The target is a lytic transglycosylase from Tumebacillus.

Target sequence: MVVGSDGFWRLLYPIHHAETIRQAAEKNNLDPLLIASIIRVESKFRAENVSKVGAVGLMQLMPETADWIAKESDIPYRGTVDLSDPETNIHMGSWYITSLIKQFKGNRAAAIAAYNAGPGRVSRWINEGVWDGTFETSEKIPVGETRHYIQRVFFSYEKYQQLYPNF

Starting minibinder sequence: SIEADARRLDEVWRLMLASRAARRGSDDGDYAGLTEEQYDSIWEDYILMRISLAQKTGDESMLRFALREYRAFIARQ

Predicted structure:
Amino acid sequence: MVVGSDGFWRLLYPIHHAETIRQAAEKNNLDPLLIASIIRVESKFRAENVSKVGAVGLMQLMPETADWIAKESDIPYRGTVDLSDPETNIHMGSWYITSLIKQFKGNRAAAIAAYNAGPGRVSRWINEGVWDGTFETSEKIPVGETRHYIQRVFFSYEKYQQLYPNF
Amino acid sequence: SIEADARRLDEVWRLMLASRAARRGSDDGDYAGLTEEQYDSIWEDYILMRISLAQKTGDESMLRFALREYRAFIARQ
């Protein structure tokens, strides 16, 4: 395979679970390619992925976050054993990023940062003037993991839009 | 802009190279607390960003450099 070709990029930027992603996007009024981008950065589409700190599945949800989502939404959730299930994980993660976008009044850059760092920390960075909440100043984000996370999600999103313009 | 993207990627690349050397002997810095898998995922994505930028700008020497780095990354996996 030629590195840099469309085939190369589609191999590294796949879309699996497409119907679940479309359904979750429709329910939440999200771009389905944003969901795919978060999944790729979080797990590379590996549904069995569990991080060292216990984040689970395609969208890397912490069990405590999933419990909160279950209380705040109508999404069926029977406990952490269900969290690795692609349908449950994608619907909960998509609801979560949507709730963060609402919390940050449509600011997608802040919401994506908050998906990684938690909304409390991102709110503090913005309120204290450490970061102005825009992607263009993402180098000002003080936590390196979060700074790289937002850059990777935005890059993946642009790549998915180029590769799957009719998705 | 493309120029701002290029400067950002160059800076991150230099910092990650330095952090990789330090990480083998330290838990400090911007990348502290990341697993090897998390670090490698970030590293791979920045190589891919460089490949994409080189393609957009037609920068053949940058493309050859980034492709060499990607092949080395894959060989280490």
């Amino acid at each position: 395979m030629v590195v840099g070709s469309d085939g190369f990029w589609r191999l590294l930027y796949p879309i699996h679970h497409a119907e679940t992603i479309r359904q979750a996007a429709e329910k939440n009024n999200l771009d389905p390619l944003l969901i795919a981008s978060i999944i790729r950065v979080e797990s590379k589409f590996r549904a069995e992925n569990v991080s060292k700190v216990g984040a689970v599945g395609l969208m890397q949800l912490m069990p405590e976050t999933a419990d909160w989502i279950a209380k705040e939404s109508d999404i069926p959730y029977r406990g952490t054993v269900d969290l690795s299930d692609p349908e449950t994980n994608i619907h909960m993660g998509s609801w979560y990023i949507t709730s963060l976008i609402k919390q940050f009044k449509g600011n997608r850059a802040a919401a994506i940062a908050a998906y990684n760092a938690g909304p409390g920390r991102v709110s503090r960075w913005i309120n204290e003037g450490v970061w102005d909440g825009t992607f263009e100043t993402s180098e000002k984000i003080p936590v390196g993991e979060t700074r790289h996370y937002i850059q990777r999600v935005f890059f993946s999103y642009e790549k998915y839009q180029q590769l799957y313009p009719n998705f | 802009s493309i120029e701002a993207d290029a400067r950002r990627l160059d800076e991150v690349w230099r910092l990650m190279l330095a952090s990789r050397a330090a990480r083998r002997g330290s838990d400090d810095g911007d990348y502290a607390g990341l697993t090897e898998e998390q670090y490698d995922s970030i590293w791979e994505d920045y190589i891919l960003m460089r490949i994409s930028l080189a393609q957009k700008t037609g920068d053949e020497s940058m493309l050859r450099f980034a492709l060499r780095e990607y092949r080395a990354f894959i060989a280490r996996q």

All structures and binding effects here are computed rather than measured, and they may be mistaken.

Q: Relative to the starting design, which is the first parent, would I42E be expected to raise or lower binding?

A: Lower it, most likely. I42, in the binder's second helix, rests against target H148 and R152. Glutamate forms a salt bridge with R152 but leaves H148, and binder L34 parts from target E145. The new charge pair apparently cannot repay the lost nonpolar packing, so the parent stays.

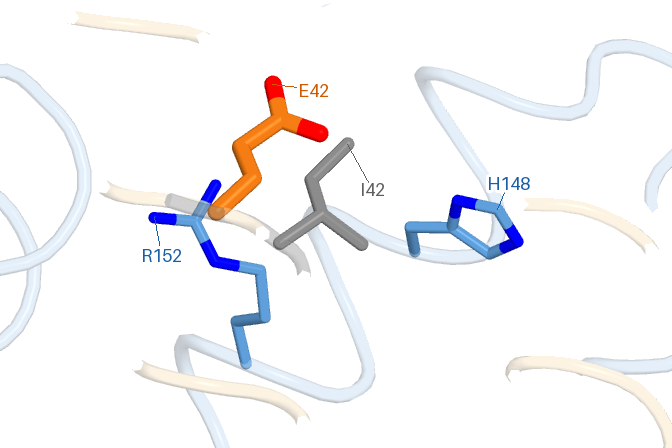
I42E beside target H148 and R152, with the old side chain gray, the new one orange and target residues blue. Only one of the repeated predictions is pictured each time, with dashes for its possible hydrogen bonds; some don't hold up in repeat predictions, and the text doesn't count them.

Q: Is the D30E/Y70T variant predicted to bind less well than the parent?

A: Yes, less well. In the binder's loop, E30 preserves aspartate's contact with target G144 and its salt bridge to target R147. In the third helix, the small T70 no longer reaches target F8. Binder I51 picks up target V3, while binder L34 loses target E145. The missing aromatic ring is the likelier cost, though the trial does not separate the changes. Neither is kept.

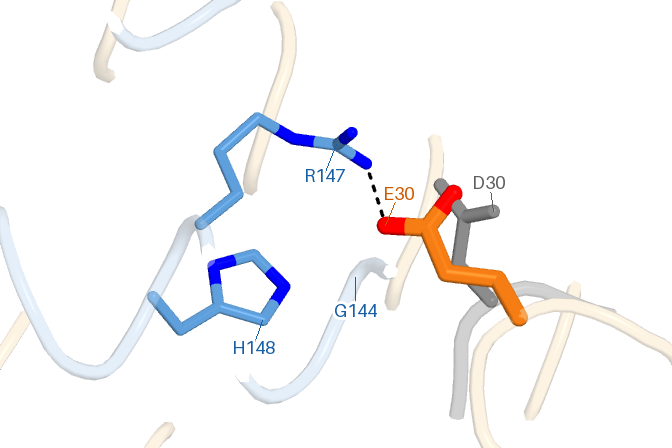
D30E with target G144, R147 and H148.

Q: Suppose someone swaps in R50M/Y70F/R76S. Would that be an upgrade for predicted binding?

A: Yes, an upgrade, and this becomes the parent. Binder F70 still lies against target F8, so that contact needs no hydroxyl. Binder positions 50 and 76, in the second and third helices, make no lasting target contact before or after. Elsewhere, binder R8 gains a salt bridge to target E158 and binder M49 meets target Q151, although binder E11 comes near the like-charged target E139. No single change can take the credit.

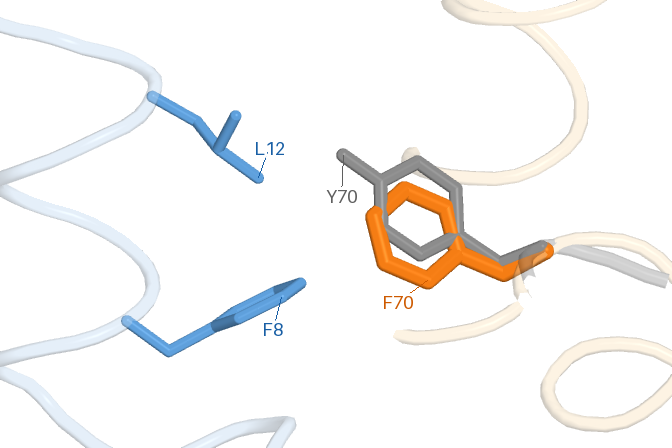
Y70F with target F8 and L12.

Q: Does Y46W/I51M favor binding or disfavor it?

A: It is predicted to disfavor it, and the parent stays. Both changes lie in the binder's second helix. W46 touches target H148 and R152 but lacks tyrosine's hydrogen bond to H148. M51 trades target W9 for target V3 and F8, while binder L48 loses its hold on F8. The lost hydrogen bond, the rearranged packing or both could be responsible.

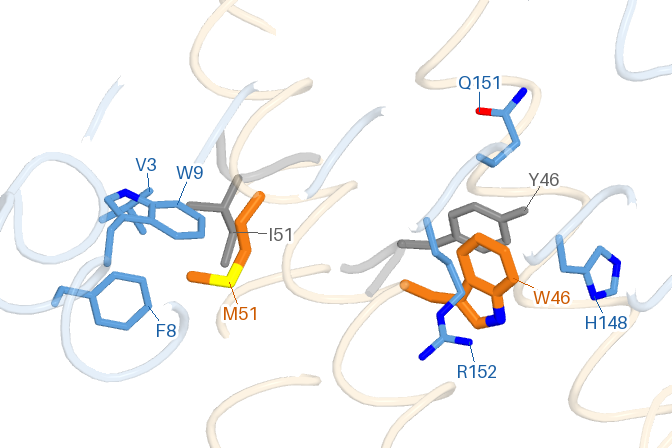
Y46W/I51M among target V3, F8, W9, H148, Q151 and R152.

Q: Compared with the parent, would L48Y/F70K be expected to strengthen or weaken binding?

A: Weaken it, most likely, so neither change is kept. L48, in the binder's second helix, nestles among target F8, W9, L12 and Y13, whereas tyrosine retains only W9 and L12. Binder K70 still touches target F8 but brings a charge to a greasy surface, and binder M49 loses target R152. This patch seems better served by leucine and phenylalanine.

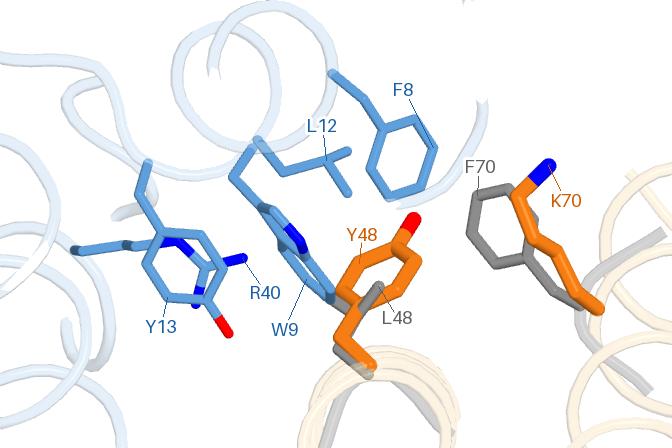
L48Y/F70K with target F8, W9, L12, Y13 and R40.

Q: Does the D45A/L67I variant bind less well than the parent in the predictions?

A: Yes, far less well, and it is dropped. In the parent's second helix, D45 forms salt bridges with target R40 and R152, while L67 in its third helix touches target V3. The variant cannot be placed reliably on the target, so its contacts are unknown. Removing the acid from between the arginines is a plausible cause, but L67I may contribute.

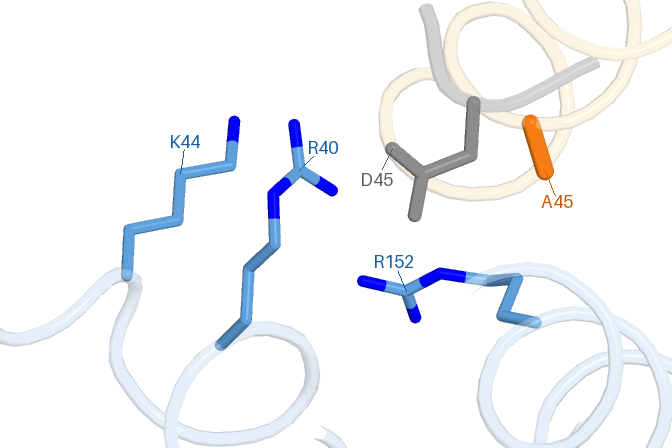
D45A with target R40, K44 and R152.

Q: Suppose D45S goes in alone. Would that upgrade the modelled binding?

A: No, it is more of a wash, and D45 stays. Serine gives up the salt bridges but still touches target R152 and hydrogen-bonds to it. The links from binder R8 to target E158 and from binder S41 to target R152 also disappear. A charge at binder position 45 thus looks dispensable. The previous trial may instead reflect alanine's lack of a polar side chain, the change at position 67, or both.

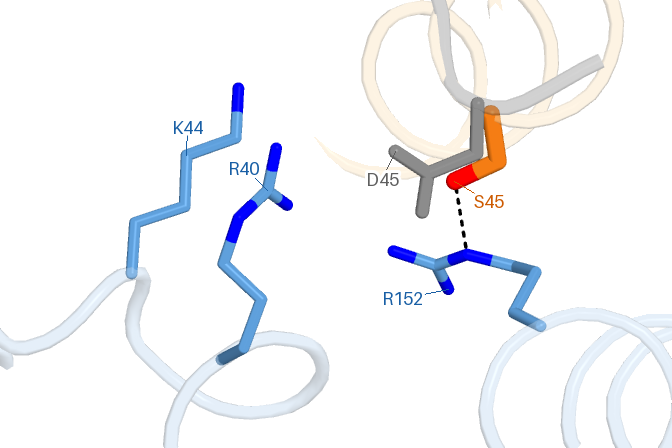
D45S with target R40, K44 and R152.

Q: Does I42L help binding or hinder it?

A: It is computed to hinder it, so I42 remains. Leucine touches target H148 and R152 just as isoleucine does, and the only contact lost is between binder M49 and target Q151. That explains little. Since glutamate also fares worse here, the site may prefer isoleucine's particular branched shape.

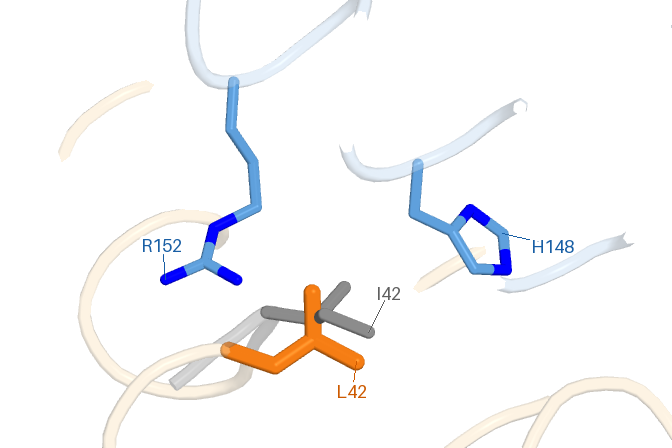
I42L with target H148 and R152.

Q: Relative to the parent, would S41E/L48M be expected to raise or lower binding?

A: Neither; binding would likely be about the same, and the parent stays. In the binder's second helix, E41 loses serine's hydrogen bond to target R152 and only grazes target K44, R46 and R152. Binder M48 keeps target F8, W9 and L12 while releasing Y13. A flexible nonpolar chain seems an adequate substitute for leucine.

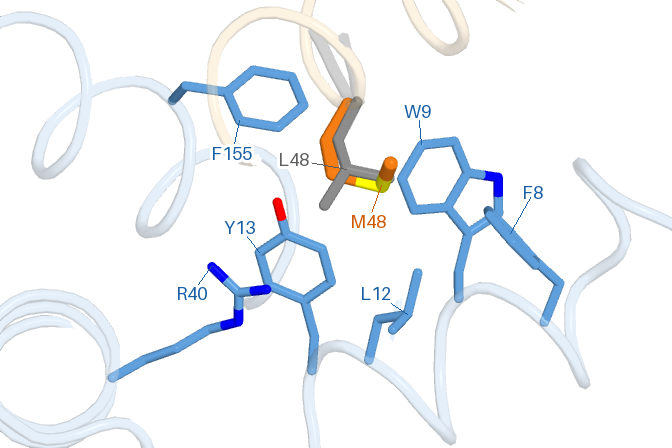
L48M with target F8, W9, L12, Y13, R40 and F155.

Q: Is D30Y/L48I expected to bind less well than the parent?

A: Yes, less well, and it is set aside. Binder Y30 leans on target G144 and H148 but forfeits the salt bridge to target R147. Binder I48 holds target W9, L12 and Y13 but misses F8. Binder L53 gains target F155 as binder M49 loses target R152. Either change could be costly, though position 48 also loses F8 in the poorer Y46W/I51M and L48Y/F70K variants.

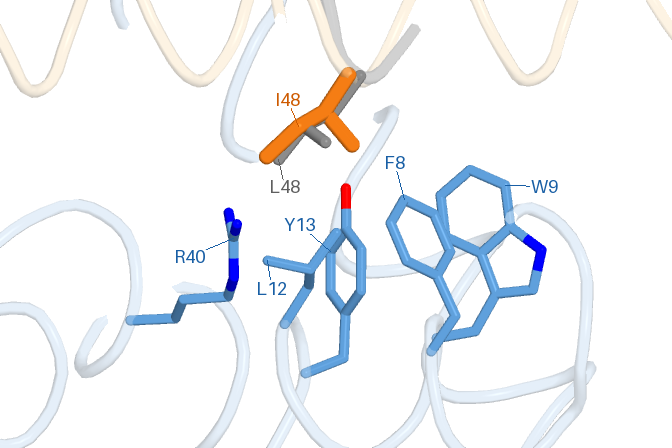
L48I with target F8, W9, L12, Y13 and R40.

Q: Suppose someone introduces Y31L/E44F. Would that be a step up for binding?

A: Yes, a predicted step up, and both changes carry forward. In the binder's loop, L31 rests on target H148 as tyrosine does. In the second helix, F44 exchanges a salt bridge with target K44 for contact with target L12. Exposed salt bridges often contribute little, so covering more of the nonpolar patch may be a good trade, though this trial alone cannot apportion the gain.

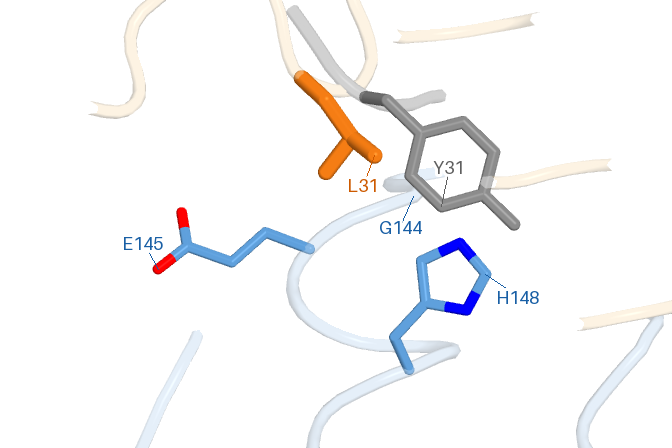
Y31L with target G144, E145 and H148, the old binder laid onto the new pose.

Q: Does W13H favor binding or disfavor it?

A: It favors it, by prediction, and the variant becomes the parent. Position 13, in the binder's first helix, has no stable target contact as either tryptophan or histidine. The only new contact is between binder Q55 and target G4. The effect may be indirect, and the contacts do not really explain it.

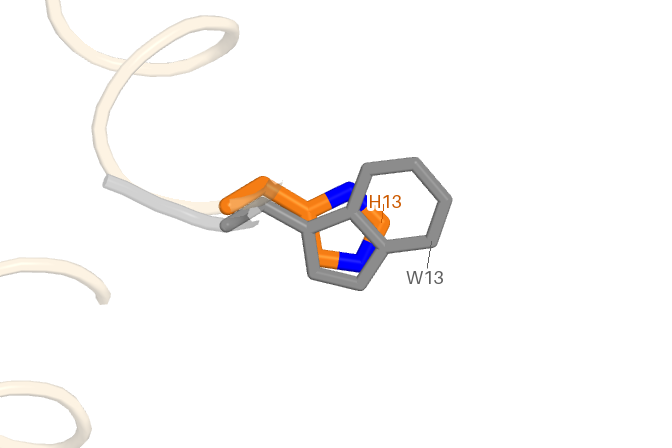
W13H, with no target residue near enough to be drawn.

Q: Against the parent, would R14A/S19N/T35I be expected to raise or lower binding?

A: Lower it greatly, most likely, so the parent stays. In the binder's first helix, A14 loses arginine's salt bridge to target E139, and N19 loses serine's contact with target H148. Binder loop position 35 only brushes target K52 either way. Binder L31 also leaves target G144, and new contacts from binder S41 and M49 to target R152 and Q151, respectively, do not compensate. The first-helix losses are the likeliest cause, but neither is tested alone.

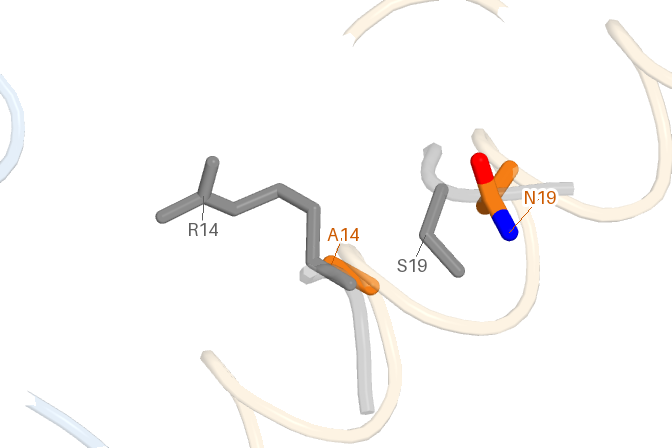
R14A/S19N, the old binder laid onto the new pose, with no target residue near enough to be drawn.

Q: Does the K56R variant bind less well than the parent?

A: No, it is predicted to bind about as well, and K56 stays. In the binder's second helix, lysine hydrogen-bonds to target Q162. Arginine drops that bond and sits near the similarly positive target K159. Both differences sound unfavorable, so their small effect suggests that this position carries little of the interface.

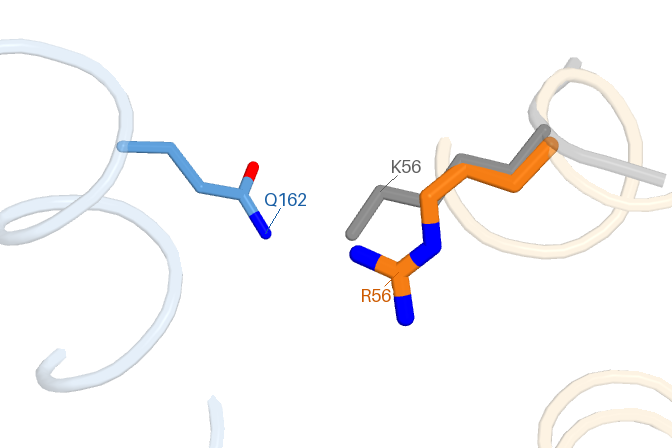
K56R with target Q162.

Q: Suppose someone swaps in M49L/I51K/F70N. Would that be an upgrade for binding?

A: No, a large predicted downgrade, and it is discarded. In the parent, M49 lies against target R152 and F155, I51 against target V3 and W9, and F70 against target V3 and F8. No trustworthy bound arrangement emerges for the variant. Putting charged and polar groups on the nonpolar patch probably hurts, while the share due to M49L is unknown.

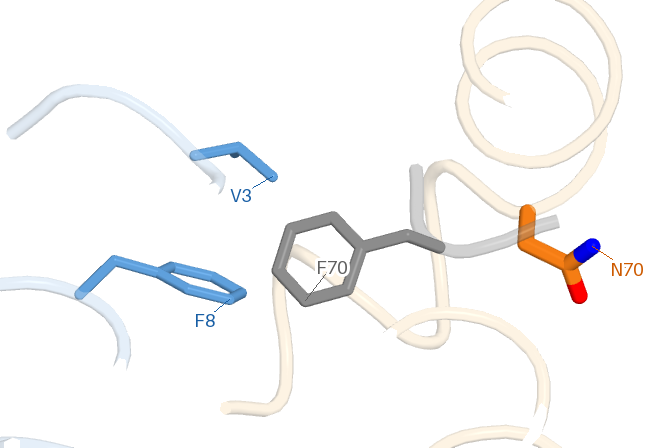
F70N with target V3 and F8, the variant laid onto the parent's pose.

Q: Does L31Y/M49I work for binding or against it?

A: Strongly against it, as modelled, and neither change is kept. Binder L31 sits against target G144, E145 and H148, whereas Y31 merely skims target V143, G144 and E145. Binder I49 loses methionine's contacts with target R152 and F155. The whole binder shifts, taking its S19 off target H148 and its Q55 off target G4. The shorter, branched isoleucine may lack the reach this site needs.

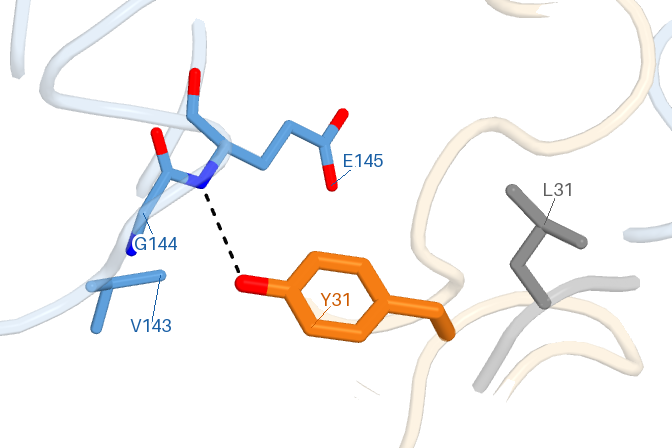
L31Y with target V143, G144 and E145, the old binder laid onto the new pose.

Q: Would L31Y alone be expected to raise or lower binding relative to the parent?

A: Lower it, most likely, so L31 stays. Tyrosine hydrogen-bonds to target H148 but gives up leucine's packing across target G144, E145 and H148. Binder S19 loses H148, and binder D30 loses its hydrogen bond to the G144 backbone. Binder T35 gains target K52 and binder S41 bonds to target K44 and R152, without making up the difference. This reversal suggests that leucine contributes to the Y31L/E44F gain, and the steeper fall in the previous trial points to an added cost from M49I.

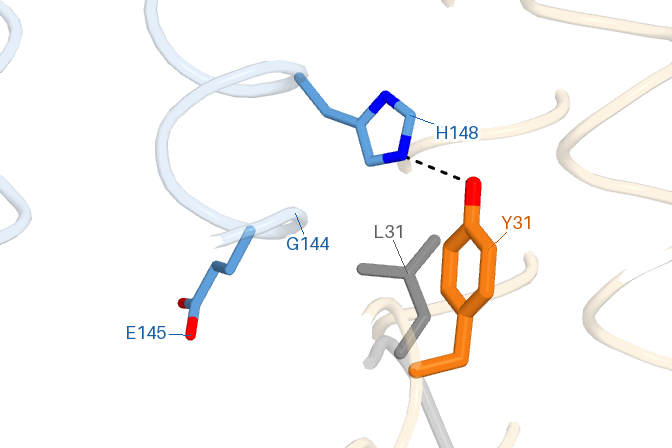
L31Y with target G144, E145 and H148.

The best design overall carries W13H/Y31L/E44F/R50M/Y70F/R76S. It is predicted to bind far better than the starting design, with a confidently modelled interface.

Final sequence: SIEADARRLDEVHRLMLASRAARRGSDDGDLAGLTEEQYDSIWFDYILMMISLAQKTGDESMLRFALREFRAFIASQ

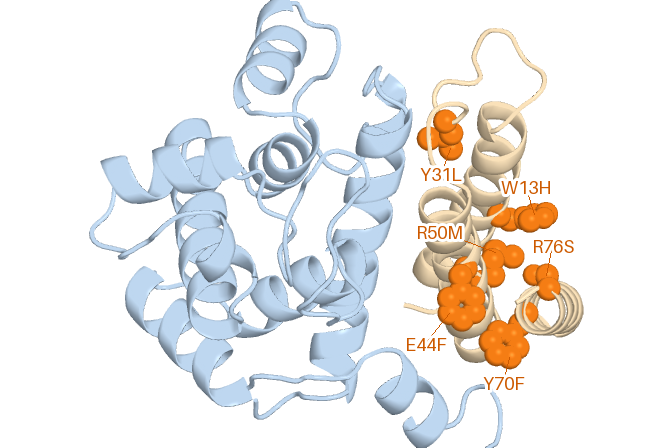
The final complex, with the target pale blue, the binder pale orange and side chains that differ from the start as orange spheres.

The predictions favor a binder that covers the target's V3, F8, W9, L12 and Y13 with nonpolar side chains, here F44, L48, I51, L67 and F70. Methionine appears tolerable at binder position 48. Variants with tyrosine or isoleucine there, methionine or lysine at 51, or threonine, lysine or asparagine at 70 fare worse, although each carries other changes too.

Along the target stretch from G144 to F155, the predictions favor particular shapes on the binder: leucine rather than tyrosine at 31, isoleucine rather than leucine or glutamate at 42, and probably a hydrogen-bonding tyrosine at 46 and a long, flexible methionine at 49.

Among polar contacts, they support aspartate or serine at binder position 45, facing target R152. With less certainty, they favor keeping binder R14 against target E139, the small binder S19 against target H148 and binder D30 against target R147. Binder positions 41 and 56 look more forgiving. Above all, the predictions argue against giving up close nonpolar packing for a new salt bridge or hydrogen bond.